Scientist: The target is a DinB-like domain-containing protein, with this sequence: MELNPYAKYLDGRDPIPVLTSTAERLHNLTAHLTGAQVNTPPAPGKWSICNIITHLADTEMVFAFRLRQTLAAAPDQPHHIIQPFDQDAWSQRYAVYHIEPALALFQATRNWNLLFLATVSEDDRHRTATHPERGTMTLWTIVETMAGHDINHIQQLERLTARGN

The starting minibinder is: SSEEEKKNEDILYLLFLEIIKKYYKKSEKIRDIFGFDGTLDSGMIDEAFDEFLEEFGPSLENYEEKFEKFFKKRGIDLEELKK

In silico complex, binder last:
């Protein structure tokens, strides 16, 4: 099983420019859309644009915790065991969310995480955490996963807006 | 017509999604290709479905054989999963 299932989307690029630009790209893709466009699923079984943005905000909170917990253990202590989150269960409550607060939460949390990442040394990049299904990975693998995840969902949004959702 | 193609695409998507949802708990390969954190990722599923449409088009003709071929290219044998 791949440690980073989103590695193909990053395709060897530096994750930091991707992470830095994502919030602006999300705004640009959605700022001109109507309420109906953002809230109506494009087809049965598919997520609406609002659902995708809400999901990005949720995952940013999850990544925020994982990044910090990976470095919280002293080098001579047991490393962090990643608790997987149930994306499907969380999405059961998505009817209450609106795109504006979802974008705002994503922007604020991404900025918070970029401040944290600015403190990361070369040695810190190699600190490890263990995902119970995927295995042991480095802090930098988590960062690359965040960037690839951004790209995958940006491409999903681009497909929806190009089709005249 | 484009209305007929959209209708066919919607039907194909639901059938595609049904296969993934039916088998993801017992197939590590489906979770690896279409999932994150042990659950399914809608971005990966939507991308894969667009790839299916590029290869096979929106026609419902022989869709079961087309799905079997599509999944087999990705290391997923649907006939084995049905057992």
């Amino acid at each position: 099983m791949e440690l980073n299932p989103y590695a193909k989307y990053l395709d060897g690029r530096d994750p930091i420019p991707v992470l830095t630009s994502t919030a602006e790209r999300l705004h640009n893709l959605t700022a001109h859309l109507t309420g109906a466009q953002v809230n109506t699923p494009p087809a049965p079984g598919k997520w609406s644009i609002c659902n995708i943005i809400t999901h990005l905000a949720d995952t940013e909170m999850v990544f925020a915790f994982r990044l910090r917990q990976t470095l919280a253990a002293a080098p001579d202590q047991p490393h962090h065991i990643i608790q997987p989150f149930d994306q499907d269960a969380w999405s059961q409550r998505y009817a209450v969310y609106h795109i504006e607060p979802a974008l705002a939460l994503f922007q604020a949390t991404r900025n918070w995480n970029l401040l944290f990442l600015a403190t990361v040394s070369e040695d810190d990049r190699h600190r490890t955490a263990t995902h119970p299904e995927r295995g042991t990975m480095t802090l930098w693998t988590i960062v690359e996963t965040m960037a690839g995840h951004d790209i995958n969902h940006i491409q999903q949004l681009e497909r929806l807006t190009a089709r005249g959702n | 017509s484009s209305e007929e193609e959209k209708k066919n695409e919607d039907i194909l998507y639901l059938l595609f999604l049904e296969i993934i949802k039916k088998y993801y708990k017992k197939s590590e390969k489906i979770r690896d290709i279409f999932g994150f954190d042990g659950t399914l990722d809608s971005g990966m599923i939507d991308e894969a479905f667009d790839e299916f449409l590029e290869e096979f088009g929106p026609s419902l003709e022989n869709y079961e054989e087309k799905f079997e071929k599509f999944f087999k290219k990705r290391g997923i044998d649907l006939e084995e999963l049905k057992k």

Colleague: All structures and outcomes here are computed predictions, with nothing measured in a lab.

Scientist: Would ordering D37L with S42Y give me a better binder?

Colleague: No, a far worse one is predicted. The binder's loop residue D37 forms a salt bridge with target R66 and hydrogen bonds to H131 and the F85 backbone. Leucine only touches them. In helix 3, Y42 stays against target W47 but loses serine's hydrogen bond to Q156. Either loss could matter.

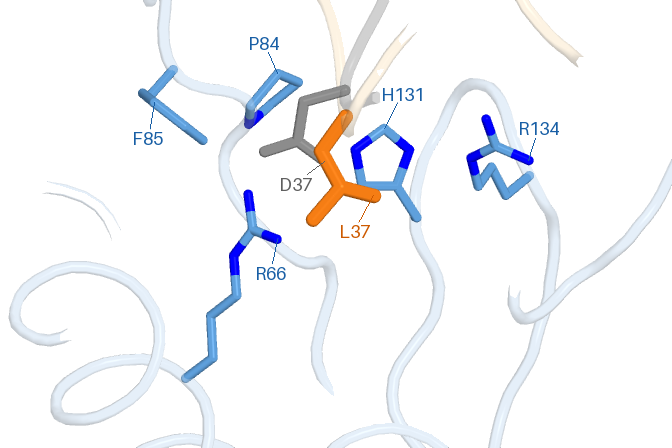
D37L near target R66, F85 and H131, with the old side chain gray, the new one orange and target residues blue. Each close-up shows one of several predicted models, with close polar atoms joined by dashes; the text goes by what most predictions agree on, which may be fewer bonds.

Scientist: Would you expect E47Y with D50A to loosen the hold?

Colleague: No, the predicted hold is about unchanged. These helix 3 mutations remove salt bridges to target K8 and R159, which suggests both are dispensable, though Y47 may compensate by lying against K8 and Y9.

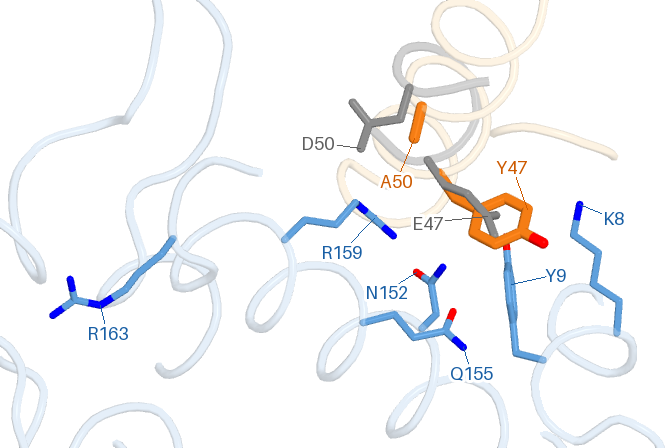
E47Y and D50A near target K8, Y9 and R159.

Scientist: With D41V and D46Q, would the complex be more or less stable?

Colleague: Far less stable, as modelled, with no reliable binding arrangement. The binder's D41, in the loop, normally hydrogen bonds to target Y6, and its D46, in helix 3, to Q156. Valine's side chain cannot hydrogen bond, but either mutation could be responsible.

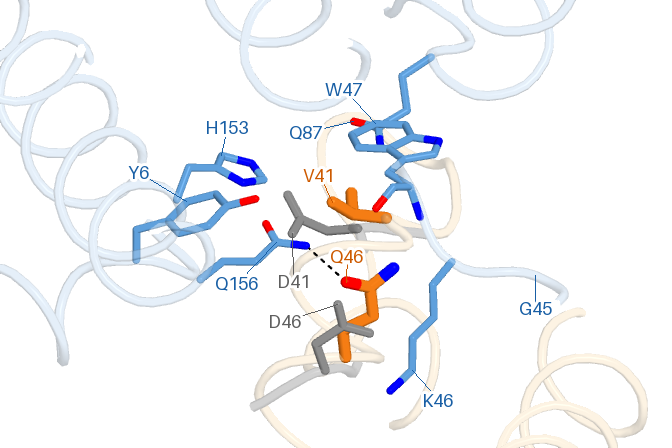
D41V and D46Q near target Y6 and Q156.

Scientist: Would L40Q with D46N make a better binder?

Colleague: No, a worse one is predicted. Loop position 40 bonds to target Q87 through its backbone, which glutamine preserves. N46 loses the bond to target Q156, and binder D37 loses its bond to F85. The charge at 46 may matter, though it isn't tested alone.

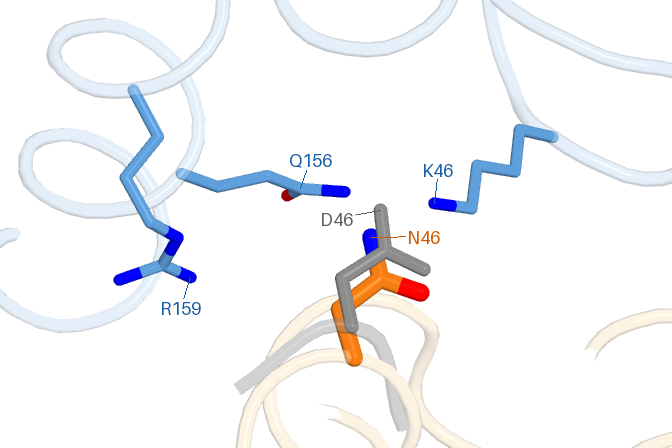
D46N near target K46 and Q156.

Scientist: Would D37Y with S42A loosen the hold?

Colleague: Yes, greatly, in the prediction. Y37 lies against target H131, R134, M137 and T145 but gives up the R66 salt bridge. A42 touches target W47 without bonding to Q156. Added bulk apparently cannot replace those polar interactions.

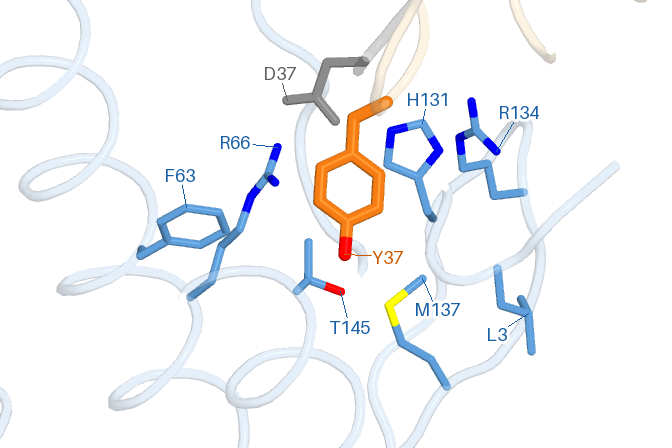
D37Y near target R66, H131, R134 and M137.

Scientist: How would E28L with T39Y affect stability?

Colleague: The modelled complex is about equally stable. In helix 2, leucine touches target M1 as glutamate does. In the loop, Y39 keeps threonine's contact with target D86 and adds F85, without evident benefit. The starting design remains the running best.

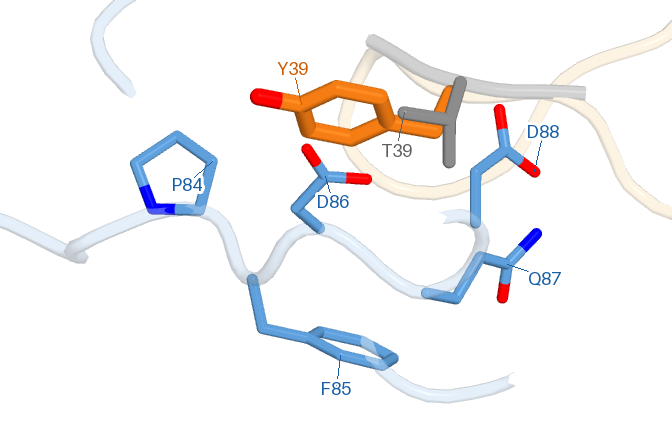
T39Y near target F85 and D86.

Scientist: Would ordering Y13K with D50F get me a better binder?

Colleague: No, the prediction is far worse, with no dependable placement on the target. Y13, in helix 1, normally rests against target G45 and K46, where another lysine might be repelled. Losing D50's salt bridge is tolerated in the alanine mutant, so I suspect K13 or phenylalanine's bulk.

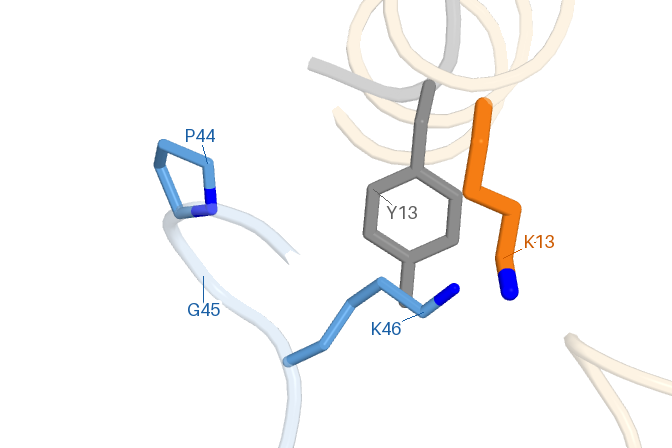
Y13K near target P44, G45 and K46.

Scientist: Would you expect T39F with M44K to loosen the hold?

Colleague: No, the predicted hold tightens, making this the running best. F39 trades target D86 for H55, F85 and Q87. In helix 3, binder K44 keeps methionine's contact with target Y6 and adds hydrogen bonds to the P5 backbone and, through its own backbone, N152. Lysine's long chain and polar tip plausibly suit this spot, but either mutation could supply the gain.

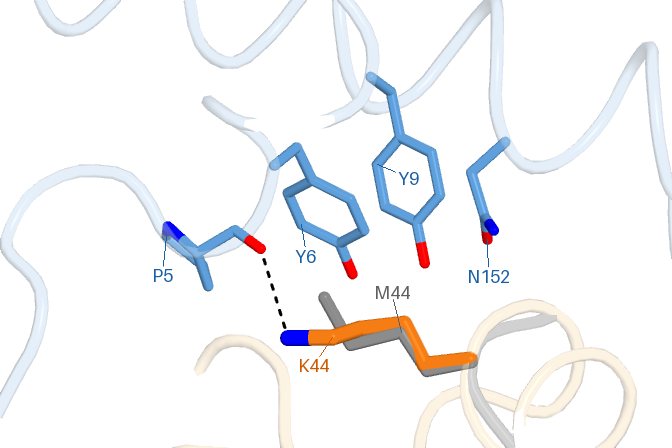
M44K near target P5, Y6 and N152.

Scientist: If F36H and E51V went in next, would the complex be more or less stable?

Colleague: Much less stable, by prediction. The binder's loop residue F36 nestles among target Y6, T59, F63, F85 and H149. Histidine hydrogen bonds to Y6 but loses T59, F63 and H149. Neither residue at 51, in helix 3, keeps a lasting target contact, so the likelier cause is a smaller, polar ring in a largely aromatic pocket.

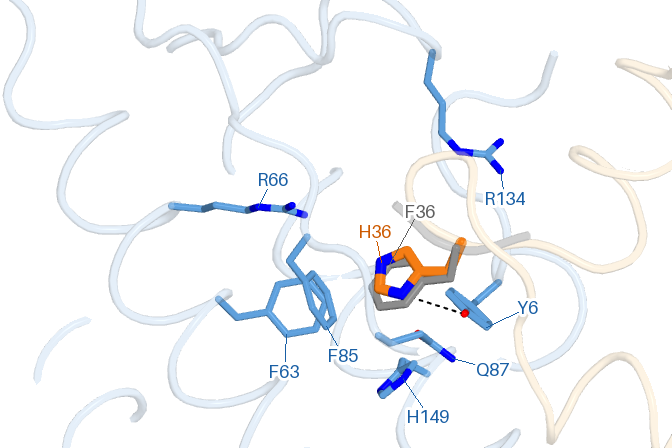
F36H near target Y6, F63, F85 and H149.

Scientist: Would E28Q with D37E be a better binder?

Colleague: No, a worse one is expected. Q28 leaves target M1. E37 keeps R66 and H131 and adds a salt bridge to R134, but loses P84 and F85. Binder R31 also loses its salt bridge with target E133. The longer acid may shift the loop despite conserving the charge.

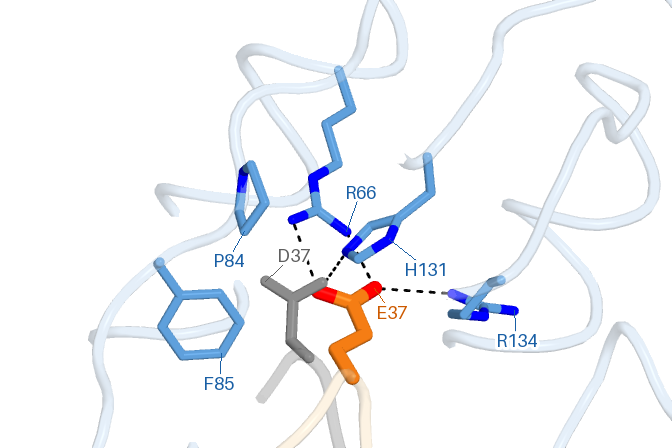
D37E near target R66, F85, H131 and R134.

Scientist: Would D37E with D46N loosen the hold?

Colleague: Yes, the predicted hold is far looser, and no convincing complex emerges. Each mutation also appears in another weakened mutant, so disturbing the binder's links around target R66 and Q156 together may compound the damage.

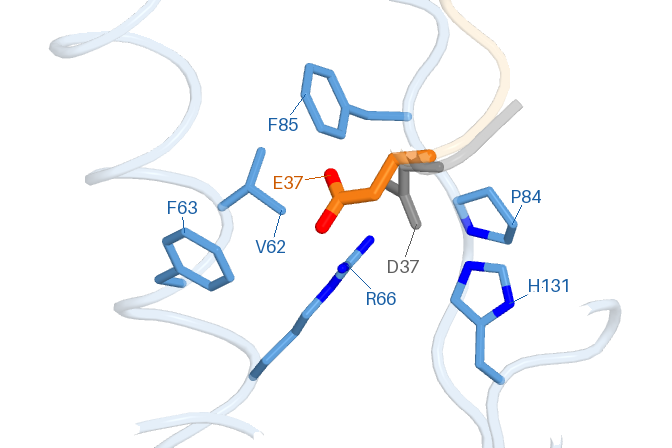
D37E, laid onto the earlier design's pose, near target R66, F85 and H131.

Scientist: What would E28L with S42T do to stability?

Colleague: The modelled complex is less stable. L28 touches target M1 and E133, and T42 keeps both W47 and the Q156 bond, but binder F36 slips from target T59 and H149. E28L appears in an earlier neutral mutant, so I tentatively suspect threonine's extra methyl.

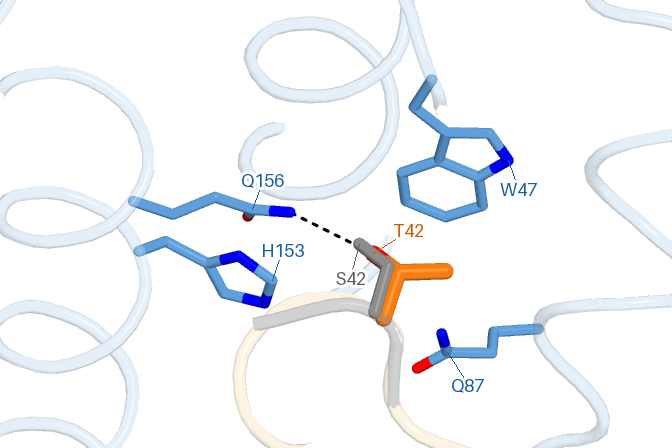
S42T near target W47 and Q156.

Scientist: Would ordering F36V with D41V improve the binder?

Colleague: No, it is predicted to be far worse, with no trustworthy bound structure. Valine probably underfills F36's pocket, and at 41 it cannot make aspartate's hydrogen bonds to target Y6 and H153. Their separate effects are unknown.

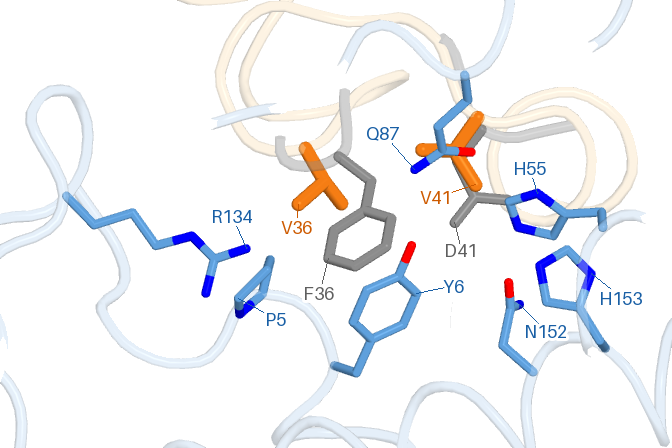
F36V and D41V near target Y6 and H153.

Scientist: Would you expect Y13N with F39N to loosen the hold?

Colleague: No, the predicted hold tightens, and this becomes the running best. N13 stays against target K46 and hydrogen bonds to the P44 backbone. N39 gives up the ring's contact with target H55 but bonds to the backbones of F85 and Q87, while binder D37 loses its F85 bond. Small amides seem suited to these exposed target loops, though neither mutation is isolated.

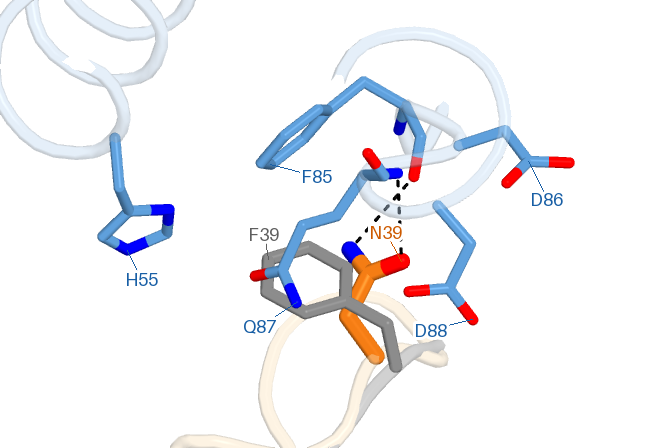
F39N near target H55, F85 and Q87.

Scientist: With L14F and E28K, is the complex more or less stable?

Colleague: Far less stable, in the model. In helix 1, L14 sits against target P44, which phenylalanine only grazes. K28 leaves target M1, and binder D32 loses M1 and E2 while approaching the like-charged E133. Either mutation could be unsettling the fit.

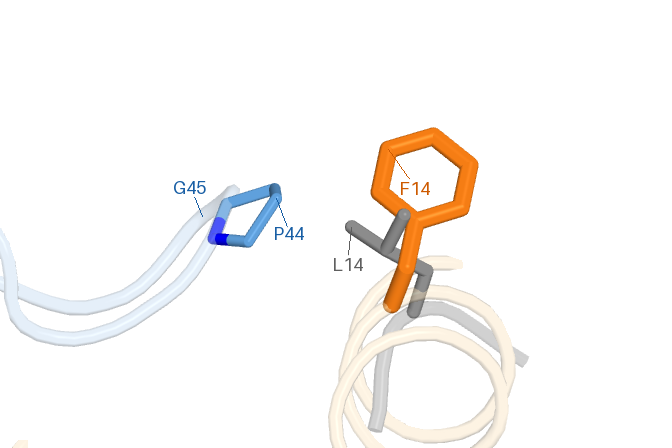
L14F near target P44 and G45.

Scientist: Which design comes out best overall?

Colleague: The one carrying Y13N, T39N and M44K, predicted to bind better than the start, with a confident interface: SSEEEKKNEDILNLLFLEIIKKYYKKSEKIRDIFGFDGNLDSGKIDEAFDEFLEEFGPSLENYEEKFEKFFKKRGIDLEELKK

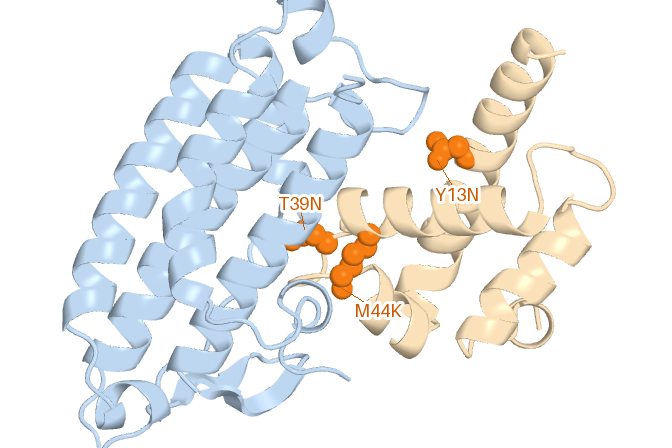
The final complex, with the target pale blue, the binder pale orange and side chains that differ from the start as orange spheres.

Scientist: So what does this target want from a binder?

Colleague: Mutations come in pairs, so individual preferences are inferences, but the predictions favor an interface centered on the binder's loop and the start of helix 3. They favor phenylalanine at 36, among target Y6, F63 and H149, and aspartate at 37, facing R66 and H131. They also favor aspartate at 41 for target Y6, and serine at 42 and aspartate at 46 for Q156.

The gains come with side chains that hydrogen bond to the target's backbone: asparagine at binder positions 13 and 39, and lysine at 44. Leucine at 14 is worth keeping, while the salt bridges from 47 and 50 look optional. The predictions argue against shrinking F36, lengthening D37, replacing S42 or neutralizing the acids at 37, 41 and 46, and suggest caution with lysine at 13 or 28.